The target was pectate lyase from Pseudoalteromonas luteoviolacea, or possibly one domain of it, and the binder was an antibody Fv with a heavy and a light chain.

The target sequence was MKTLFSIVALFAAFSSQASGTWIQNTKVTDVRWYDHNGGHGYITTENNSNPECPNAKTGTHRYFSNTGNNTQSIISLGLSAMLSDKTVNILVEGCHDSLHSKVKGIVINR

The starting antibody was VH: EVKLVESGGGLVAPGGSLKLSCAASGFTFNKYLMSWVRQTPEKRLEWVAYIGSQGSLSYYPDTVKGRFTISRDNAKNTLYLQMSSLKSEDTAIYYCIRSAKDTDYWGQGTTLTVSS VL: DVLMTQTPLSLPVSLGDQASISCRSSQTLLTSGGDADLEWYLQKPGQSPKLLIYRMSNRASGVPDRFSGSGSGTDFTLKISRVEAEDLGVYYCFQGKDLPWTFGGGTKLEIK

Folding the sequences together gives this model.
Amino acid sequence: MKTLFSIVALFAAFSSQASGTWIQNTKVTDVRWYDHNGGHGYITTENNSNPECPNAKTGTHRYFSNTGNNTQSIISLGLSAMLSDKTVNILVEGCHDSLHSKVKGIVINR
Amino acid sequence: EVKLVESGGGLVAPGGSLKLSCAASGFTFNKYLMSWVRQTPEKRLEWVAYIGSQGSLSYYPDTVKGRFTISRDNAKNTLYLQMSSLKSEDTAIYYCIRSAKDTDYWGQGTTLTVSS
Amino acid sequence: DVLMTQTPLSLPVSLGDQASISCRSSQTLLTSGGDADLEWYLQKPGQSPKLLIYRMSNRASGVPDRFSGSGSGTDFTLKISRVEAEDLGVYYCFQGKDLPWTFGGGTKLEIK
């Protein structure tokens, strides 16, 4: 019975499809929103890494765009963490415009 | 080999307009942030504009904001700088730049002279 | 705007000397990771500027190890351990932390 191989293969496939980088245990320092260009915003943190844009000259902001619920959730969690002075973990995946890692998730740490 | 060739400089009266071009080759143009930097006759360097790889984001310092427009045509591998309301302070060599955190490539530059 | 002040404006040297060029920023350039958004460029006569040092202390590809960068949050130094003829030109520091991105005024490294 090769059930373990099937489970491992399926998990590895999910792992390879669930790309991205966690920026861990950092404080939110700035949350920005702009109405133009379809609506977009940024999360800035004390950790200035830009792991999804390895060739970017600079860029400590994490980009998000107006996609409805995603945008509202990112703003709400970012503001909540910043105002409560708690650290976050931010999942970033992909590079916006060769400048900013794109926000895919945000977790407020206890 | 990475190659950046600026063109379109010249002599312009104050208040005039000019459009600079930069032809890029030797790399995947649509993957890189591009910039214009100018060097004044006093040899001072000034970052004038940048534009993201897909043209979604751009930036201008206050010295040129509202007068200069950076743009790119990724199908033609060309970067542009449209300049208007030119002042004598805009006299400089203008460089096209492909910038990254650990490398950059600068063109030879094209000269703009703003003189009455 | 972040003001970048370089000293000296001119640095006459003999070949083989150690050279040291200073740059001071009006605001901290440190990032949370302990590095800094400071770069050094060399413009040789008749050429466009070329990147030497990025993130305060990392040499760009092809830059000889006689070049080293160091600093604190506002005070930065480029050192050349043994100056060679190919090192002559104007050195610029640059900050990429805050917009607008700004350069220092330049330091001319020249023969005595």
């Amino acid at each position: 019975m090769k059930t373990l191989f099937s489970i491992v293969a399926l998990f590895a496939a999910f792992s390879s499809q669930a790309s991205g980088t966690w920026i861990q245990n950092t404080k939110v320092t700035d949350v920005r929103w702009y109405d133009h260009n379809g609506g977009h915003g940024y999360i800035t943190t004390e950790n200035n890494s830009n792991p999804e844009c390895p060739n970017a000259k600079t860029g400590t902001h994490r980009y998000f765009s107006n996609t409805g619920n995603n945008t509202q959730s990112i703003i709400s969690l970012g503001l909540s963490a910043m105002l409560s002075d708690k650290t976050v973990n931010i999942l970033v995946e992909g590079c916006h415009d060769s400048l900013h890692s794109k926000v895919k998730g945000i977790v407020i740490n206890r | 080999e990475v190659k950046l060739v600026e063109s379109g400089g010249g002599l312009v009266a104050p208040g005039g307009s000019l459009k600079l071009s930069c032809a890029a080759s030797g790399f995947t143009f649509n993957k890189y942030l591009m910039s214009w930097v100018r060097q004044t006759p006093e040899k001072r360097l000034e970052w004038v504009a940048y534009i993201g790889s897909q043209g979604s984001l751009s930036y201008y310092p206050d010295t040129v904001k509202g007068r200069f427009t950076i743009s790119r045509d990724n199908a033609k591998n060309t970067l542009y700088l449209q300049m208007s309301s030119l002042k004598s302070e805009d006299t400089a060599i203008y460089y096209c730049i492909r910038s990254a955190k650990d490398t950059d490539y600068w063109g030879q530059g094209t000269t703009l002279t703003v003189s009455s | 705007d972040v003001l970048m002040t370089q000293t000296p404006l001119s640095l006459p040297v003999s070949l083989g000397d150690q050279a040291s060029i200073s740059c001071r920023s009006s605001q901290t350039l440190l990032t949370s990771g302990g590095d800094a958004d400071l770069e050094w460029y060399l413009q040789k006569p008749g050429q466009s500027p070329k990147l030497l040092i990025y993130r305060m202390s990392n040499r760009a590809s092809g830059v000889p190890d006689r070049f080293s960068g160091s600093g604190s949050g506002t005070d930065f130094t480029l050192k050349i351990s043994r100056v060679e003829a190919e090192d002559l030109g104007v050195y610029y520091c640059f900050q990429g932390k805050d917009l607008p991105w700004t350069f220092g005024g330049g330091t001319k490294l020249e023969i005595k």

Numbering runs sequentially along each chain. The site consisted largely of target loops: one stretch from Asn47 to Thr58, and a turn at Asp97 and Ser98, flanked by the strand residues His96 and Leu99. At the start, heavy CDR-H2 lay against that turn, light CDR-L1 met Asn47 and Asn48, and both chains surrounded the target's Lys57. Every structure and every effect on binding described here came from a model's predictions, and none was measured.

We began with heavy G52K + S53D, which ranked far worse than the starting design. The model could not place this variant reliably, so we had only the old contacts to go on. Heavy Gly52 had sat at the edge of the target's Asp97 and Leu99, while heavy Ser53 hydrogen bonded to Asp97 and Ser98. A lysine may have been too large for the glycine's space, and an aspartate may have been repelled by Asp97.

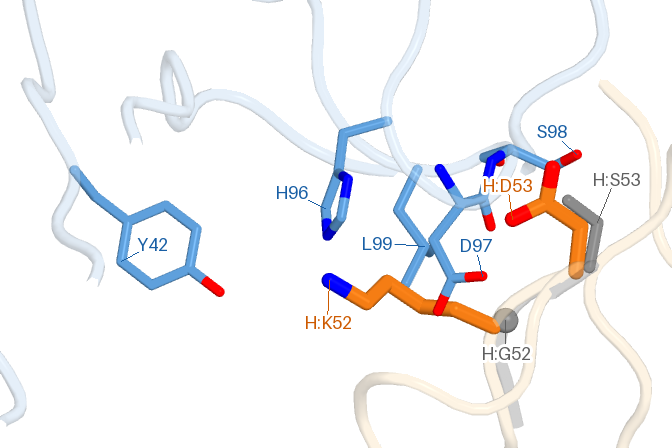
Heavy G52K + S53D is laid onto the earlier pose near target Asp97, Ser98 and Leu99, with old side chains in gray, new ones in orange and target residues in blue. Here and below, any dashes link polar atoms that lie close in one sampled model; the description keeps to bonds found in a majority of the models.

Light D37Y + L99E was predicted to strengthen binding and became the best design so far. Light Asp37 had only grazed the target's Thr58. The tyrosine packed against Thr58 and Thr60 and hydrogen bonded to the backbone of Asn48, as suits a ring with a polar tip. At light position 99, leucine had made no lasting contact, and glutamate just reached the target's His61. The tyrosine seemed the likelier contributor, although the swaps were not tested apart. Both were carried forward.

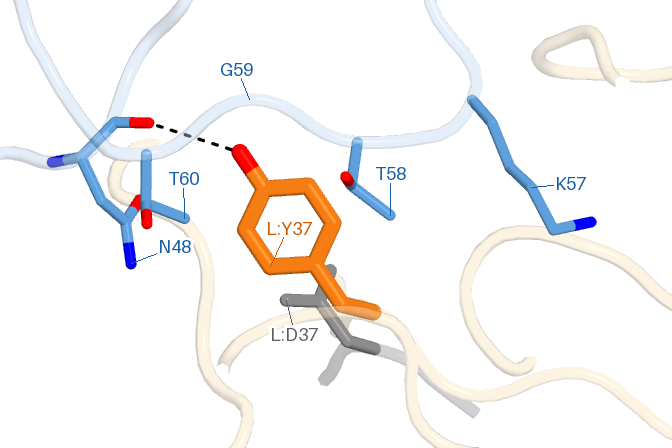
Light D37Y is shown with target Asn48, Thr58 and Thr60.

With light G96N + K97S, the ranking stayed about the same, and we did not keep the pair. Light Asn96 retained the glycine's backbone hydrogen bond to the target's Thr58, packed against that residue and bonded to the backbone of Lys57. Light Ser97 made a backbone hydrogen bond to Thr60, which the lysine had only brushed. More contacts, then, did not automatically mean a better prediction.

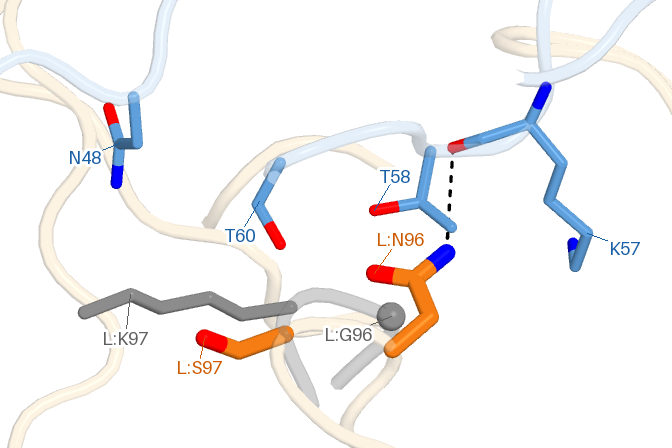
Light G96N + K97S is shown with target Lys57, Thr58 and Thr60.

Heavy S56A + D104E was predicted to be tolerated, with no real gain, and was also left behind. Alanine gave up the serine's hydrogen bond to the target's His96 but kept its packing and backbone bond with Asp97. Heavy Glu104 formed a salt bridge with the target's Lys57, just as the aspartate had. This suggested that the serine hydroxyl was dispensable, and that either acid could reach the lysine.

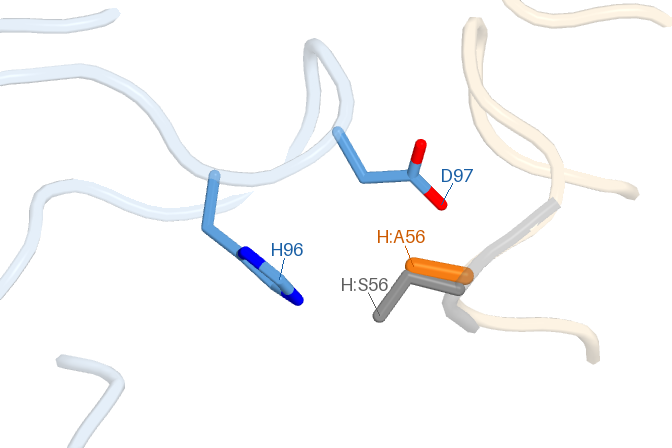
Heavy S56A is shown beside target His96 and Asp97.

The variant light R55Y + E99H was predicted to bind more weakly than the best design so far. Light Arg55 had lightly touched the target's Ala56, Lys57 and Thr58, whereas tyrosine only skimmed Ala56. Light His99 lost the glutamate's faint contact with His61. Elsewhere, heavy Leu57 stopped packing against the target's Asp97, and light Ser32 lost a backbone bond to Asn48. The long, charged originals may have suited this polar edge better, but such faint contacts explained little.

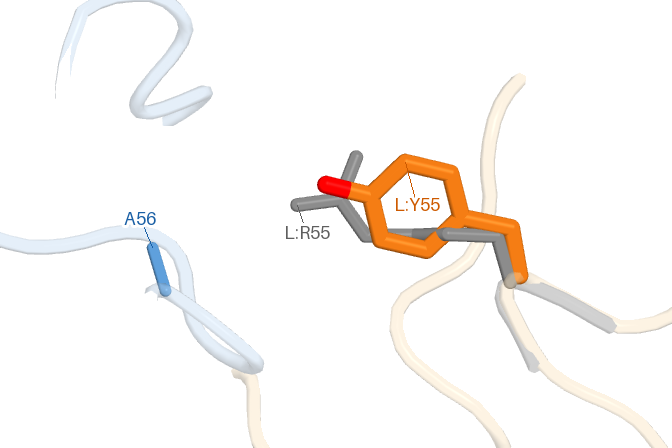
Light R55Y is shown near target Ala56, with the old binder laid onto the new pose.

Heavy K31R + S56D ranked far worse, and no trustworthy binding geometry emerged. Heavy Lys31 had bonded to the target's Ser98 through its backbone, which arginine could in principle do too. Heavy Ser56 had lain directly against Asp97. Since alanine had been accepted there, the likelier problem was placing one negative charge beside another.

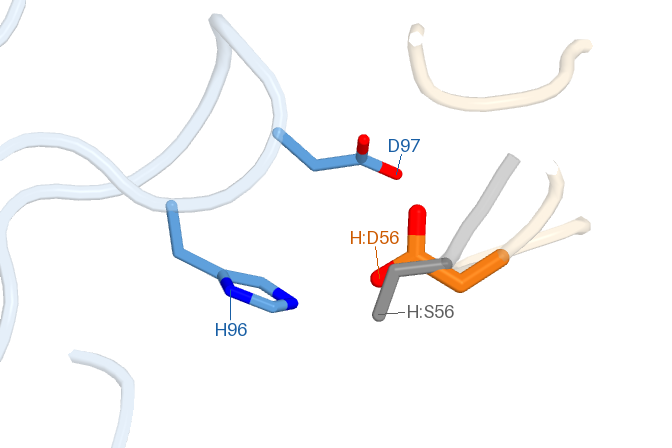
Heavy S56D is laid onto the earlier pose beside target His96 and Asp97.

For heavy K31R + G55L, the prediction was weaker binding. Heavy Arg31 kept the backbone bond to the target's Ser98, and heavy Leu55 kept the one to Asp97, while neighboring heavy Ser56 lost its packing on Asp97. Neither new side chain gained a contact. Glycine may have allowed a loop shape that leucine strained, though the contacts did not show this. Arginine was at least compatible with a defined pose, which added to the suspicion on aspartate in the previous variant.

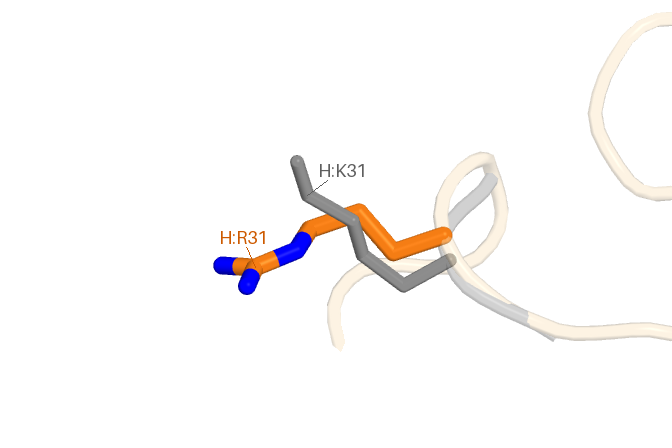
Heavy K31R is shown, with no target residue close enough to be drawn.

Heavy L57H + K101D with light L30Y was predicted to be severely damaging. The model found no dependable pose. Heavy Leu57 had packed against the target's His96, Asp97 and Leu99, and heavy Lys101 had lain against Asn55, bonding backbone to backbone. Light Leu30 had made a backbone bond to Asn48. A polar histidine may have been a poor partner for the target's Leu99, but with three contact regions changed together, the cause stayed open.

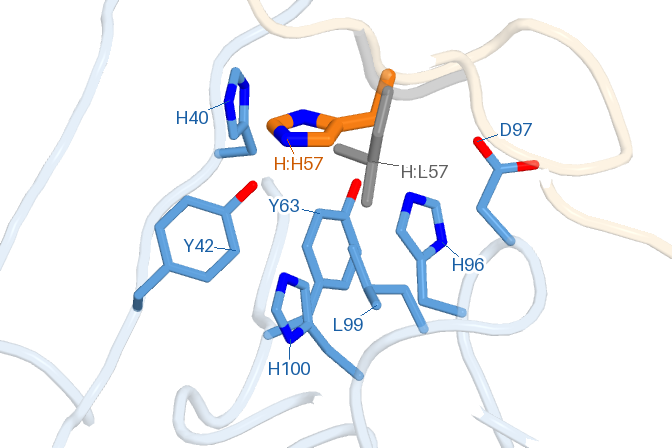
Heavy L57H is laid onto the earlier pose among target Tyr42, His96, Asp97, Leu99 and His100.

Next came heavy S53W with light L30F + G96S, which ranked worse. Tryptophan packed against the target's Cys95, Asp97 and Ser98 and still made backbone bonds, but the serine's side-chain bond to Ser98 was gone. Light Phe30 lost the leucine's bond to Asn48, and light Ser32 lost contacts with Asn47 and Asn48. Light Ser96 preserved the bond to Thr58. New packing, including some elsewhere, apparently did not make up for the disturbed polar contacts.

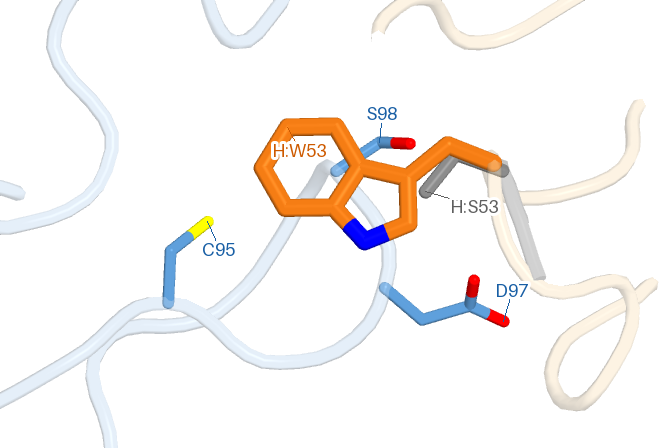
Heavy S53W is shown against target Cys95, Asp97 and Ser98.

Heavy L57P + K101I was predicted to weaken binding greatly, and the complex could not be modelled with confidence. Both original residues had made backbone hydrogen bonds, heavy Leu57 to the target's Asp97 and heavy Lys101 to Asn55. Proline has no amide hydrogen to donate and restricts a loop's shape, while isoleucine branches close to the backbone. Either could have upset those bonds.

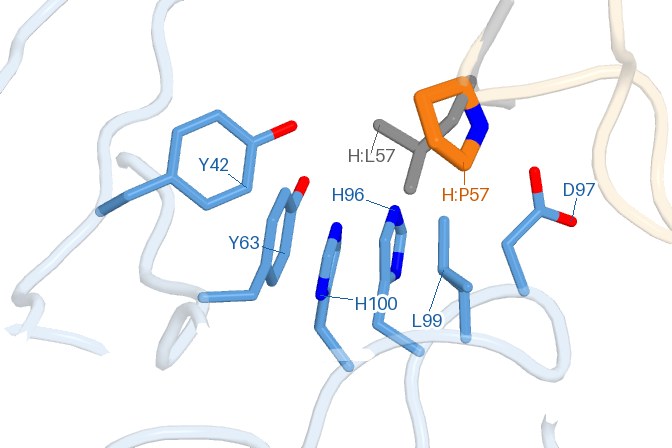
Heavy L57P is laid onto the earlier pose near target His96, Asp97 and Leu99.

Pairing heavy Q54Y with light S32L gave a worse ranking. Heavy Tyr54 kept its backbone bond to the target's Asp97 and added packing there. Light Leu32 packed against Glu46 and Asn47 and retained the backbone bond to Asn48, but it could not replace the serine's hydrogen bond to Asn47. A plausible reading was that this polar patch preferred a hydroxyl to a hydrocarbon.

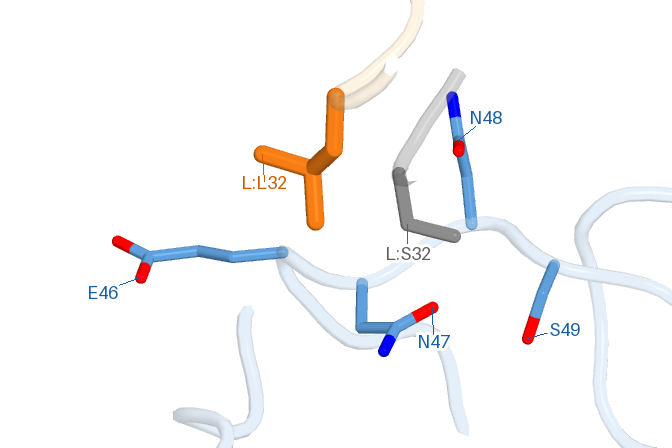
Light S32L is shown with target Glu46, Asn47 and Asn48.

Heavy S99D with light S32E + D98S was predicted to bind more weakly. Heavy Asp99 kept the serine's packing on the target's Lys57 and added a salt bridge, though that lysine already had acidic partners in light Glu39 and heavy Asp104. Light Glu32 lost the serine's bonds to Asn47 and Asn48 and hardly reached the target, perhaps repelled by Glu46. Light position 98 made no lasting contact with either residue in place, and light Gly96 lost its bond to Thr58. The extra salt bridge apparently did not offset these losses.

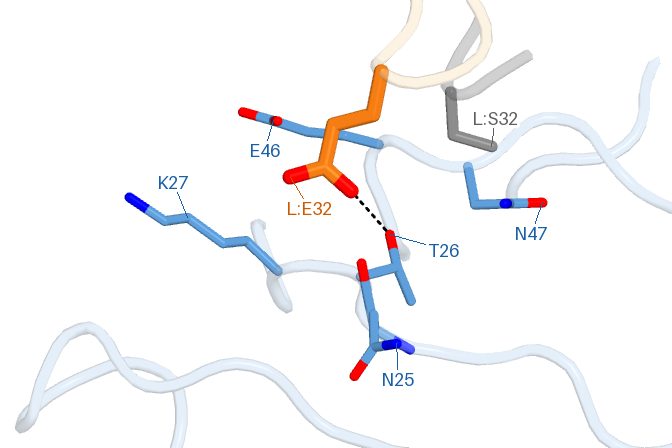
Light S32E is shown near target Glu46 and Asn47, with the old binder laid onto the new pose.

Heavy S58T with light T31V was predicted to be advantageous, and both swaps joined the best design so far. Light Val31 packed against the target's Asn48, which the similarly shaped threonine had only grazed. Heavy position 58 had no stable contact before or after. Elsewhere, light Tyr37 gained a hydrogen bond to the backbone of the target's Gly59, and light Arg55 to those of Ala56 and Lys57, suggesting that the light chain had settled more closely. Heavy Ser56 lost its packing on Asp97 here too, so that loss alone was a poor explanation for earlier setbacks.

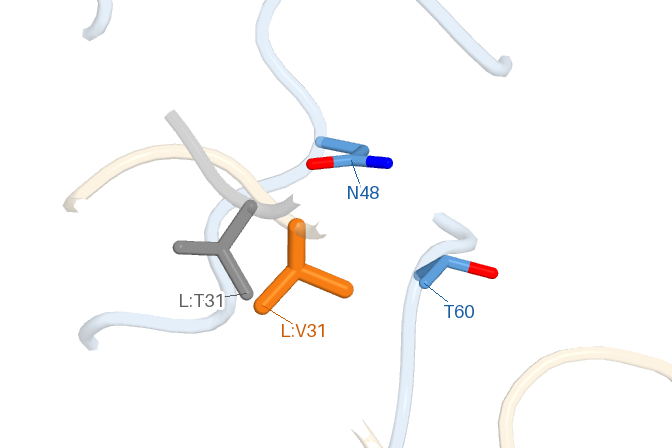
Light T31V is shown with target Asn48 and Thr60.

The variant heavy S56Y + L57F + A100S was predicted to bind more tightly, and all three swaps were carried forward. Heavy Tyr56 traded hydrogen bonds with the target's Asn37 and His96 for packing against Asn37, His96 and Asp97. Heavy Phe57 kept the leucine's contact with Leu99 and reached Tyr42, His61 and His100. Both positions retained their backbone bonds to Asp97, while heavy Ser100 remained as peripheral as the alanine. Light Val31 shifted from the target's Asn48 to Ser49, and light Ser32 lost some contact. The gain probably came from aromatic side chains covering a surface rich in rings, although no swap was isolated.

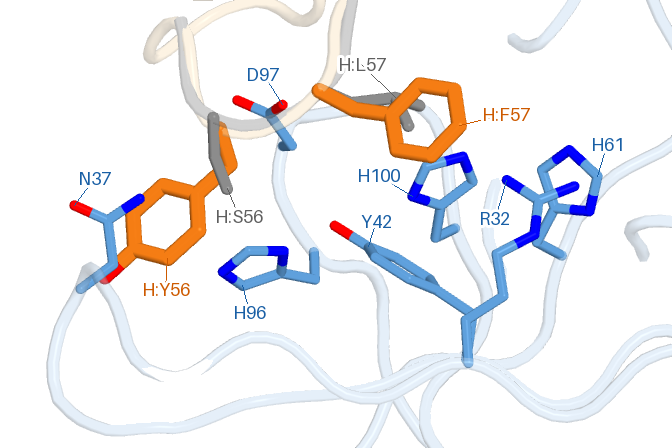
Heavy S56Y + L57F is shown with target Asn37, Tyr42, His61, His96, Asp97 and His100, with the old binder laid onto the new pose.

Heavy S99D with light K97Y ranked far worse than the best design so far. This time heavy Asp99 packed against the target's Lys57 without forming a salt bridge, and heavy Asp104 lost its own. Light Tyr97 rested on Asn48 but gave up the lysine's hydrogen bonds to Asn48 and the backbone of Glu46. Heavy Ser53 and light Tyr37 each lost some contact as well. Both variants carrying heavy Asp99 had fared poorly, hinting at too much negative charge around Lys57, but that swap was never made alone.

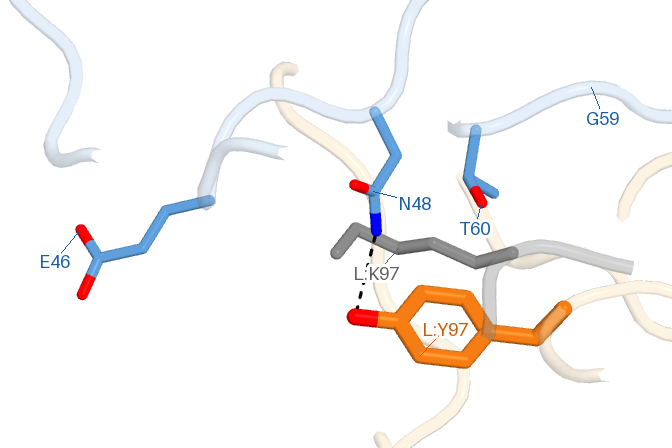
Light K97Y is shown with target Glu46, Asn48, Gly59 and Thr60.

The overall best design therefore carried heavy S56Y + L57F + S58T + A100S and light T31V + D37Y + L99E. It ranked far better than the start, with moderate confidence in its predicted interface.

Its sequence was VH: EVKLVESGGGLVAPGGSLKLSCAASGFTFNKYLMSWVRQTPEKRLEWVAYIGSQGYFTYYPDTVKGRFTISRDNAKNTLYLQMSSLKSEDTAIYYCIRSSKDTDYWGQGTTLTVSS VL: DVLMTQTPLSLPVSLGDQASISCRSSQTLLVSGGDAYLEWYLQKPGQSPKLLIYRMSNRASGVPDRFSGSGSGTDFTLKISRVEAEDLGVYYCFQGKDEPWTFGGGTKLEIK

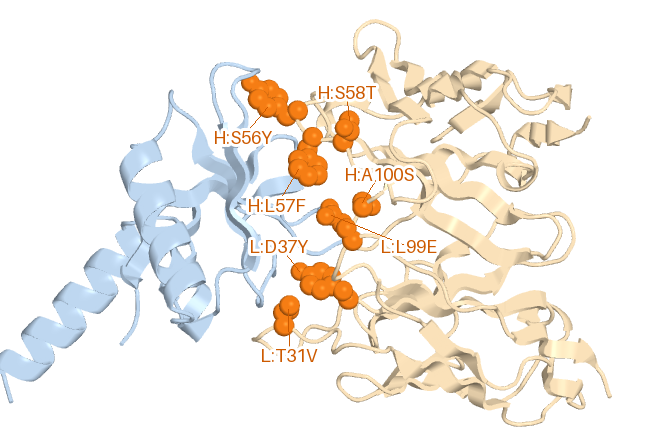
The whole final complex is shown with the target in pale blue, the binder in pale orange and the side chains that differ from the start as orange spheres.

So what did this target want? Around its Asp97, the predictions favored a CDR-H2 that preserved its backbone hydrogen bonds, with glycine at heavy 52 and 55 and serine at heavy 53. Next to these, they favored tyrosine at heavy 56 and phenylalanine at heavy 57, covering the target's His96, Leu99, Tyr42 and His100. The target's Lys57 was held by the acids light Glu39 and heavy Asp104, with light Tyr41 and Phe94 alongside, while heavy Lys101 bonded to the backbone of Asn55. Along the rest of that loop stretch, the preferred light chain offered valine at 31, serine at 32, tyrosine at 37 and hydrogen-bonding residues at 55 and 97, with glutamate at 99 meeting His61.

With the caution that every swap came in company, the predictions argued against acids facing the target's Asp97 or Glu46, another acid beside Lys57, large residues at heavy 52, 53 or 55, and proline or histidine at heavy 57. They favored added packing where the backbone bonds to Asp97 and the charge pairing at Lys57 stayed intact.